# Recognition of a Cupredoxin by a Nanobody

The target was a cupredoxin family protein from Rhizobiaceae: MLKQLWTTALALSLLSATALAHDHQHGVAPVQDEVMLGVPGDASDVSETVVISMKETPEGGMLFEPAIVSAKAGETLRLLLRNNGETDHEFILAGPEELEEHREMMKEFPDMHHEDANSIRLAPGSSGEIIWKFGQSGSIDFACLIPGHYEAGMHGRVDIGAK

The starting binder was a nanobody, numbered sequentially along its chain: QVQLQESGGGLVQAGGSLRLSCAVSGIERIPRYMYWYRQAPGKQRELVAIITSSRNPNYADSAKGRFTISRDNTKNTVYLQMDNLKPEDTAVYYCNALYRGEQYWGQGTQVTVSS

A model of the two together, with the target as the first chain:
Amino acid sequence: MLKQLWTTALALSLLSATALAHDHQHGVAPVQDEVMLGVPGDASDVSETVVISMKETPEGGMLFEPAIVSAKAGETLRLLLRNNGETDHEFILAGPEELEEHREMMKEFPDMHHEDANSIRLAPGSSGEIIWKFGQSGSIDFACLIPGHYEAGMHGRVDIGAK
Amino acid sequence: QVQLQESGGGLVQAGGSLRLSCAVSGIERIPRYMYWYRQAPGKQRELVAIITSSRNPNYADSAKGRFTISRDNTKNTVYLQMDNLKPEDTAVYYCNALYRGEQYWGQGTQVTVSS
């Protein structure tokens, strides 16, 4: 009976994700961003802590230091973010579509307080962390999308090498 | 096809409450940002509240302390609980999503607050 088989498939979708849980089997072929970006990591799997400073320059620029971070495919890093500047800064690690959507949101709500698995906003002198399990070889960008900060130089990337 | 459908509007006396709902369909993933806007007669549409996919809310000043935005990601539904309503809250309330680089709007639901 076809209806019985379909109800069984609905029960499986209650797990909420295939690799990460998703609502429906056939809609979740990995898009390039998800495959390259990775997923939130487990603290018990962290292989290394990377300290990233956020700051302004005397010339009016803004930056992450380092602006280039190395990871291996499948590696879990603890990204320890420190705001050593005098203004709020953000760190968001995302693919191009998410960065663009975040940029559009920040135009509407530039003072939004938020903390997600891949993003954090830090006041001057504060610190926070993002624990991330990186995906396949390639690169993934990070940025501050507080209006004006990206254009002042506040962006970087993670280069994901072979295992 | 992405569609947003608002419900829950109506007529209420000042000091009362309403709960608006916005059902989202036609998506392959939950939208990262969901918004409530409103437009009173003769005024421009204004932002009321925003909620992220991780359920982080933010509010315009006019809504703080009285309105609560929330979402149920398993039902793809966003809510606006409106308490202590005032006549100046009278407006058409719109749900909005930014999804895959495009904005999607519902048709709106009327909220009327009598004095």
């Amino acid at each position: 009976m076809l209806k019985q088989l379909w109800t069984t498939a609905l029960a499986l979708s209650l797990l909420s994700a295939t690799a990460l849980a998703h609502d429906h089997q056939h809609g979740v072929a990995p898009v390039q961003d998800e495959v390259m970006l990775g997923v939130p990591g487990d603290a018990s799997d962290v292989s290394e802590t990377v300290v990233i400073s956020m700051k302004e320059t005397p010339e009016g620029g803004m930056l992450f230091e380092p602006a280039i971070v190395s990871a291996k495919a499948g590696e879990t890093l603890r990204l320890l973010l420190r705001n050593n500047g005098e203004t709020d800064h953000e760190f968001i690690l995302a693919g191009p579509e998410e960065l663009e959507e975040h940029r559009e949101m920040m135009k509407e709500f530039p003072d939004m307080h938020h903390e997600d698995a891949n993003s954090i906003r830090l006041a001057p002198g504060s610190s926070g962390e993002i624990i991330w399990k990186f995906g396949q070889s390639g690169s993934i960008d990070f940025a501050c999308l507080i209006p004006g900060h990206y254009e002042a130089g506040m962006h970087g990337r993670v280069d994901i090498g072979a295992k | 096809q992405v569609q947003l459908q608002e419900s829950g509007g109506g007529l209420v006396q000042a000091g009362g409450s309403l709960r608006l709902s916005c059902a989202v369909s036609g998506i392959e993933r939950i939208p990262r940002y969901m918004y409530w806007y409103r437009q009173a007669p003769g005024k421009q549409r204004e932002l009321v509240a925003i909620i992220t996919s991780s359920r982080n809310p933010n509010y315009a000043d006019s809504a703080k302390g009285r309105f609560t935005i929330s979402r149920d990601n398993t039902k793809n539904t966003v809510y606006l609980q409106m308490d202590n309503l005032k006549p100046e809250d009278t407006a058409v309330y719109y749900c909005n999503a930014l999804y895959r680089g495009e904005q999607y709007w519902g048709q709106g639901t009327q909220v009327t607050v009598s004095s």

All structures and effects described here were computed predictions, not measurements.

## CDR2 and the loop around target Asp116

The first design put tyrosine in place of binder Ser54, which hydrogen-bonded to target Asp116. The result was a large predicted loss against the starting nanobody. No reliable binding pose emerged, perhaps because these surroundings could not accommodate a ring where a small hydroxyl had been.

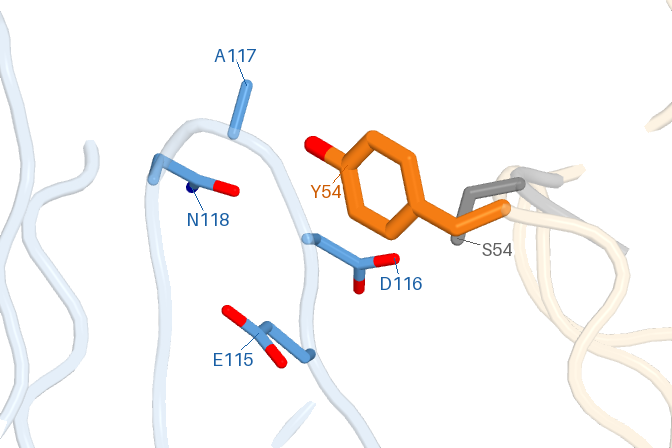
Tyrosine (orange) in place of binder Ser54 (gray), overlaid on the earlier pose beside target Glu115 to Asn118 (blue). Throughout, dashed lines are the polar contacts of just the one model drawn; only those that persist from model to model count as bonds in the text.

Next came arginine in place of binder Asn56, whose amide hydrogen-bonded to target Asp116 and the backbone of Glu115. This was expected to reduce affinity sharply, and the binder's placement became uncertain. Although arginine complements acidic residues, it was probably too long to reproduce these close bonds.

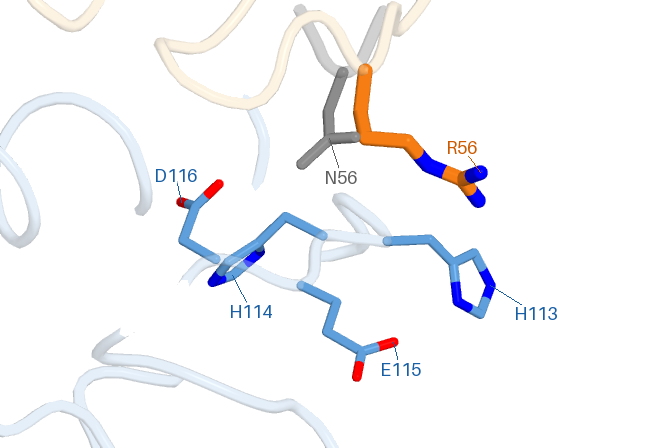
Arginine in place of binder Asn56, overlaid on the earlier pose near target His113 to Asp116.

## CDR1, CDR3 and the acidic helix

Binder Tyr33 lay against target Glu101, His102 and Met105 and hydrogen-bonded to His102. Leucine in its place was predicted to be very harmful. No dependable pose remained, suggesting that the site needed the ring's broad surface, its hydroxyl or both.

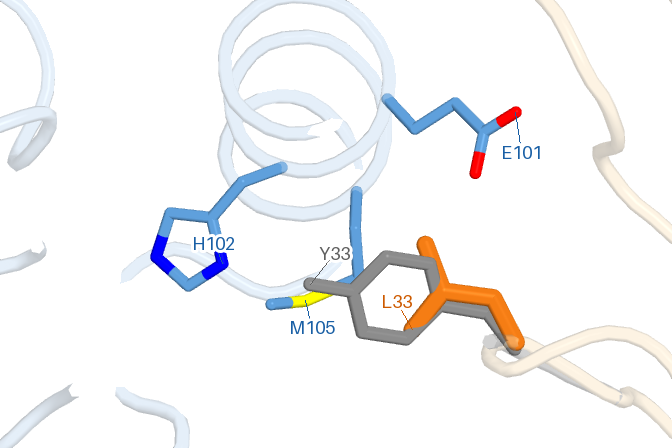
Leucine in place of binder Tyr33, overlaid on the earlier pose with target Glu101, His102 and Met105.

Arginine in place of binder Tyr99 changed a CDR3 residue that only grazed target Glu101. By the model, this design was far less likely to bind. It had no trustworthy pose, and the slight original contact did not explain why.

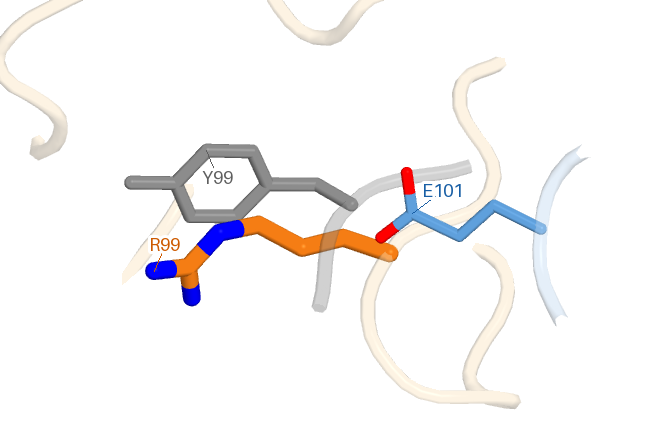
Arginine in place of binder Tyr99, overlaid on the earlier pose near target Glu101.

One design combined valine in place of binder Ile50, aspartate in place of Thr52 and leucine in place of Arg100. Ile50 had rested on target Met105 and Phe109, Thr52 had brushed Met112 and Asp116, and Arg100 had touched Glu97, with a backbone bond to Glu101. The trio was predicted to destabilize the complex severely.

In a shifted pose, Val50 met target Phe109 and Met112, Asp52 touched Met112, and Leu100 made a backbone bond to Glu97, which lost its salt bridge with binder Arg32. Making the binder more negative plausibly suited this acidic surface poorly, though no single mutation could be blamed.

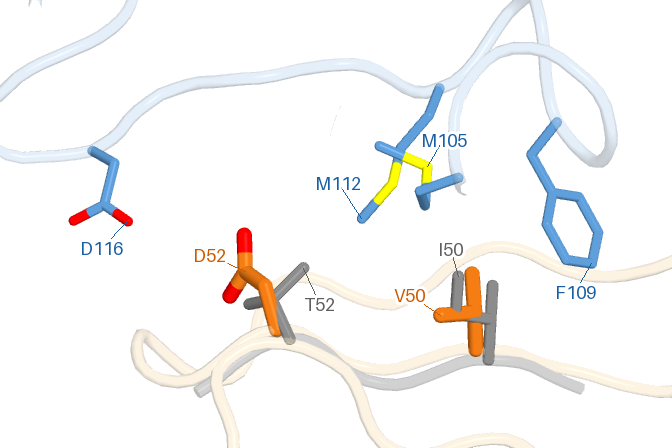
Valine and aspartate in place of binder Ile50 and Thr52, with target Met105, Phe109, Met112 and Asp116.

Binder Tyr35 made only glancing contact with target Met105. Arginine in its place brought a large predicted loss, leaving the starting nanobody as the current lead. Yet Arg35 formed a salt bridge with target Glu108, and binder Gln103 gained a hydrogen bond to target Glu104. These contacts did not account for the outcome.

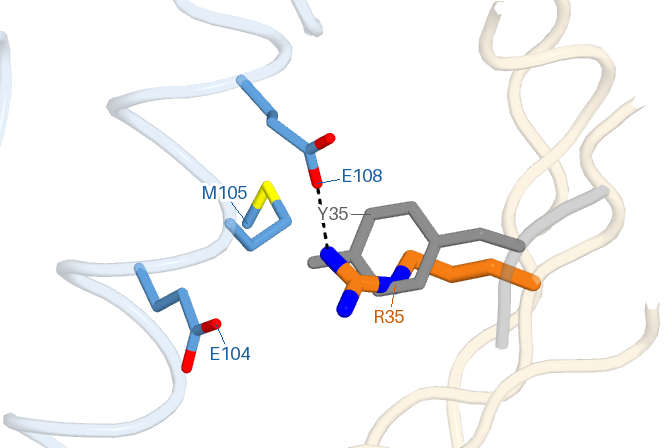
Arginine in place of binder Tyr35, with target Glu104, Met105 and Glu108.

Arginine in place of binder Leu98 altered a side chain that leaned on target Glu101 and Glu104. The mutation was expected to enhance affinity, and this design became the current lead.

Arg98 formed a salt bridge with target Glu108. As the pose shifted, binder Arg32 exchanged its bridges to target Glu97 and Glu101 for hydrogen bonds to Glu101 and Asn118. A long, positive side chain probably matched this row of glutamates better than a hydrophobic one.

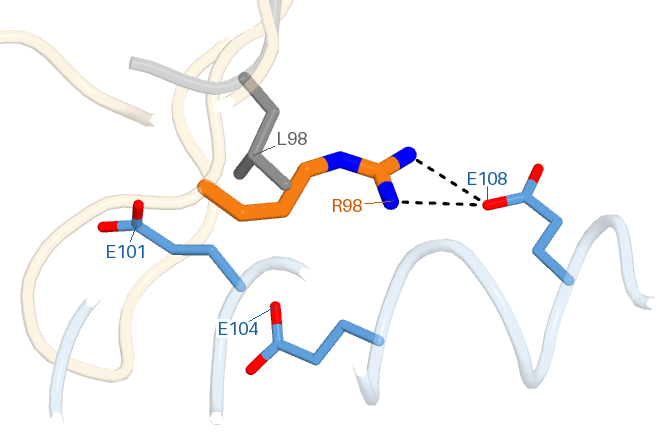
Arginine in place of binder Leu98, with target Glu101, Glu104 and Glu108.

## CDR1 and the neighborhood of target His102

The current lead then received arginine in place of binder Tyr33, which still contacted target Glu101, His102 and Met105. A large predicted loss followed. Arg33 kept contact and a hydrogen bond with His102 alone, and the altered pose broke binder Arg29's salt bridges to target Glu97 and Glu101. A hydrogen bond apparently could not substitute for the ring's wider fit.

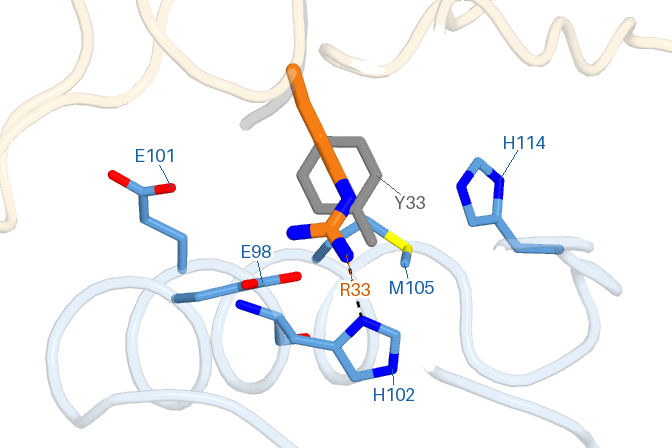
Arginine in place of binder Tyr33, with the old binder overlaid on the new pose near target Glu101, His102 and Met105.

Another design carried tryptophan in place of binder Tyr33, alanine in place of Ser53 and serine in place of Asn58. Tyr33 held its site by target His102, Ser53 had no consistent partner, and Asn58 touched target Met112 and bonded to the His113 backbone. Together they were predicted to be very harmful.

Trp33 preserved the packing but hydrogen-bonded to the target's His114 backbone instead of His102. Ala53 reached target Val31, and Ser58 kept only the His113 bond. The binder moved and again lost Arg29's salt bridges, a possible cost that could not be assigned to one mutation.

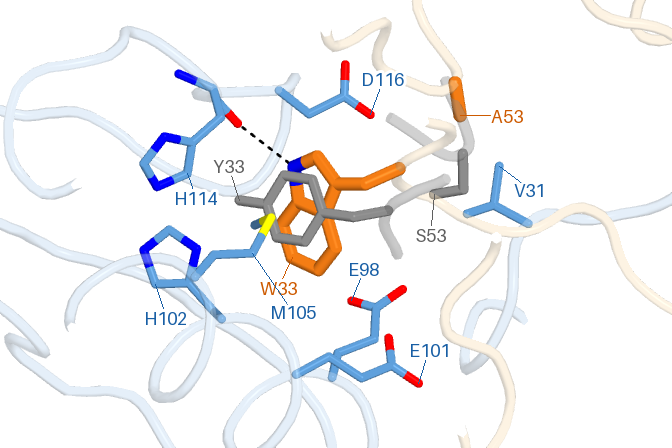
Tryptophan and alanine in place of binder Tyr33 and Ser53, with target residues including Val31, His102 and His114.

Binder Arg29 touched target Gln32 and formed salt bridges with Glu97 and Glu101. Glycine in its place was expected to reduce affinity greatly, so the current lead stood. Gly29 made no lasting contact, and in the shifted pose binder Arg32 lost several hydrogen bonds while regaining its bridge to target Glu101. Arg29 probably helped anchor the loop, and glycine's flexibility may have added to the cost.

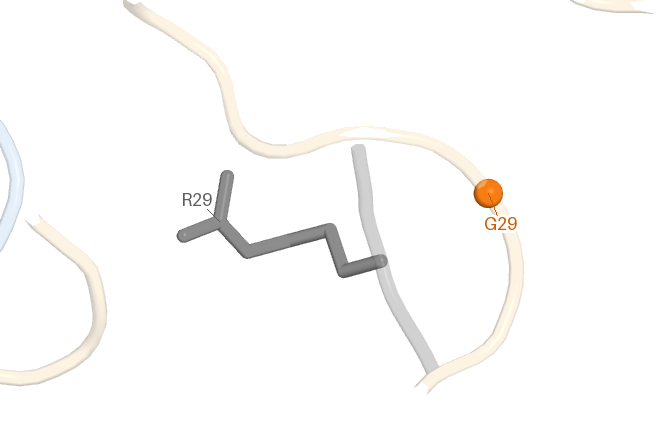
Glycine in place of binder Arg29, with the old binder overlaid on the new pose and no target residue close enough to draw.

## The surface between target Glu98 and Asp116

The next design had tryptophan in place of binder Arg32, arginine in place of Ser53 and tyrosine in place of Ser54. Arg32 had formed a salt bridge with target Glu98 and contacted Glu101, His102, Asn118 and Ser119. Ser53 had been free, and Ser54 bonded to target Asp116. The combination was predicted to stabilize the complex and became the current lead.

The pose shifted, and Trp32 settled against target Glu34, Glu98 and Glu101, while Arg53 formed salt bridges with Glu34 and Glu98. Tyr54 spread over target Pro40, Asp116, Ala117, Asn118 and Trp132, and the backbones of both Arg53 and Tyr54 bonded to Asp116. Tyr54 alone had been a large predicted loss in the starting nanobody, so its fit probably depended on the other mutations, possibly including Arg98.

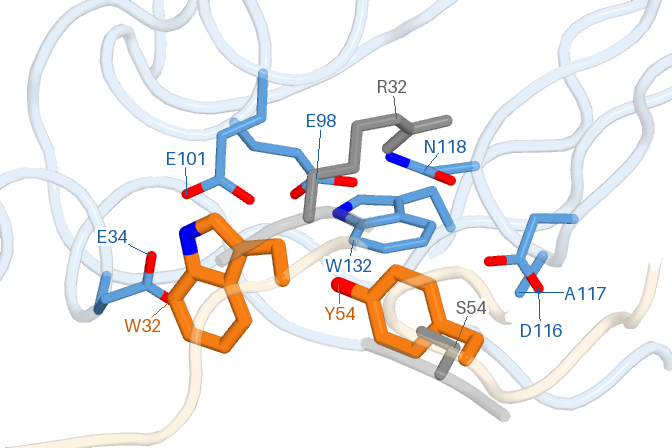
Tryptophan and tyrosine in place of binder Arg32 and Ser54, with the old binder overlaid on the new pose near target Glu34, Glu98, Asp116 and Trp132.

Asparagine in place of both binder Arg29 and Arg53 was paired with leucine in place of Asn58. Arg29 had bridged to target Glu97, Arg53 to Glu34 and Glu98, and Asn58 had touched Met112. By the model, this design was less likely to bind and was set aside.

After a change of pose, Asn29 merely skimmed target Pro30, Asn53 had no steady partner, and Leu58 lay against target Met112 and His114. The missing salt bridges were a plausible cause, although the mutations were not separated.

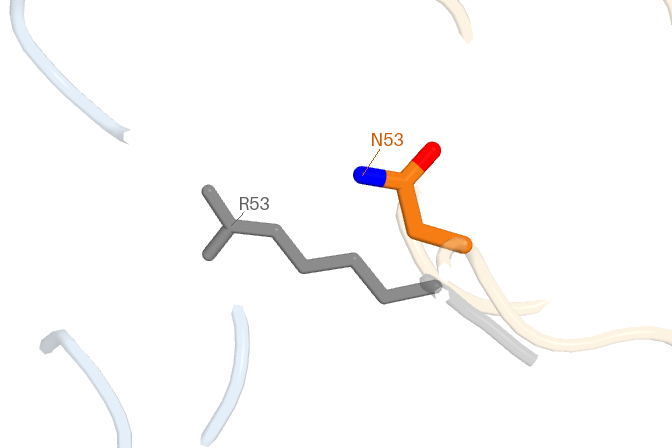
Asparagine in place of binder Arg53, with the old binder overlaid on the new pose and no target residue within drawing range.

Binder Thr52 now hydrogen-bonded to target Asp116. Phenylalanine in its place gave a predicted gain and was carried into the current lead. The ring nestled against target Met105, His114 and Asp116, while binder Asn56 gained a backbone bond to Asp116 and binder Asn58 bonded to the target's His113 backbone. Filling the space between helix and loop probably outweighed the lost hydroxyl.

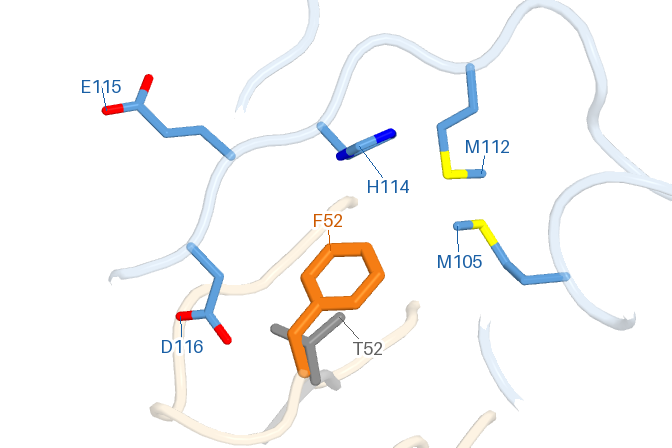
Phenylalanine in place of binder Thr52, with target Met105, Met112 and His114 to Asp116.

## The CDR3 edge and the aromatic contacts

Lysine in place of binder Tyr99, still only marginally in contact with target Glu101, was predicted to be harmless but no real improvement, and was not kept. Lys99 formed a salt bridge with target Glu97, while a shift in pose parted binder Ile50 from target Met105. The two effects may have canceled.

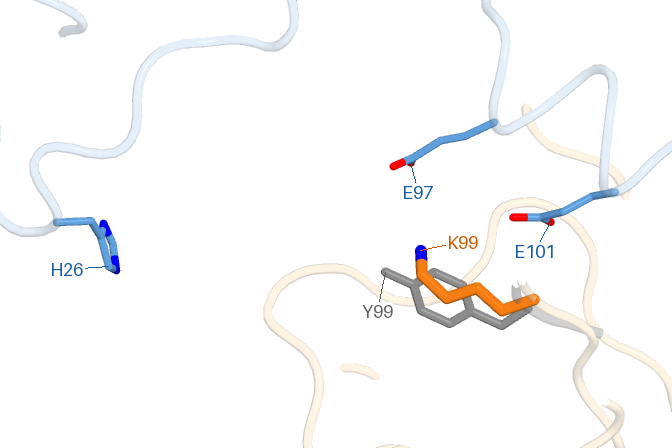
Lysine in place of binder Tyr99, with target His26, Glu97 and Glu101.

Methionine in place of both binder Tyr33 and Phe52 came with tryptophan in place of Tyr54. The original rings had covered, respectively, target Glu98, Glu101, His102 and Met105; Met105, His114 and Asp116; and the patch around Pro40 and Trp132. This set was expected to reduce affinity.

Met33 lacked the hydrogen bond to target His102 and the contact with Glu98, and Met52 missed His114. Trp54 retained its patch and added target Val39, but binder Asn58 lost its bond to target His113. Flexible methionines may have fitted less well than rings, though their individual effects were unresolved.

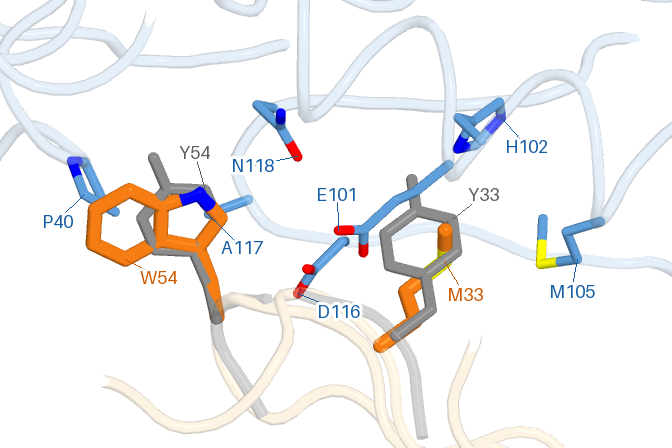
Tryptophan and methionine in place of binder Tyr54 and Tyr33, with target residues including Pro40, His102, Met105 and Asp116.

## The interface as a whole

The best design carried Trp32, Phe52, Arg53, Tyr54 and Arg98. It had a confidently modelled interface and a large predicted gain over the start.

Its sequence was: QVQLQESGGGLVQAGGSLRLSCAVSGIERIPWYMYWYRQAPGKQRELVAIIFRYRNPNYADSAKGRFTISRDNTKNTVYLQMDNLKPEDTAVYYCNARYRGEQYWGQGTQVTVSS

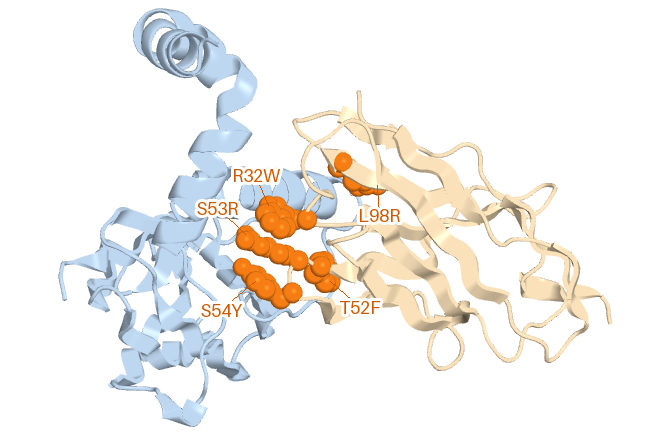
The final complex, with the target pale blue, the binder pale orange and the side chains that differ from the start as orange spheres.

The predictions favored aromatic packing flanked by well-placed positive charges. Binder Arg29 and Arg100 paired with target Glu97, Arg29 also with Glu101, Arg53 with Glu34 and Glu98, and Arg98 with Glu108. Binder Tyr33 supplied a ring and a hydrogen bond at target His102, and Phe52 lay between target Met105 and His114. Binder Trp32 and Tyr54 were favored as a set with Arg53. Hydrophobic binder Leu47 and Ile50 covered target Phe109, while the short amides of binder Asn56 and Asn58 held the target's loop backbone.

The predictions disfavored replacing binder Tyr33, stripping away the bridging arginines, or introducing Tyr54 on its own. They also argued against arginine at binder positions 35, 56 and 99: even on this acidic target, the value of a positive charge depended on where it sat.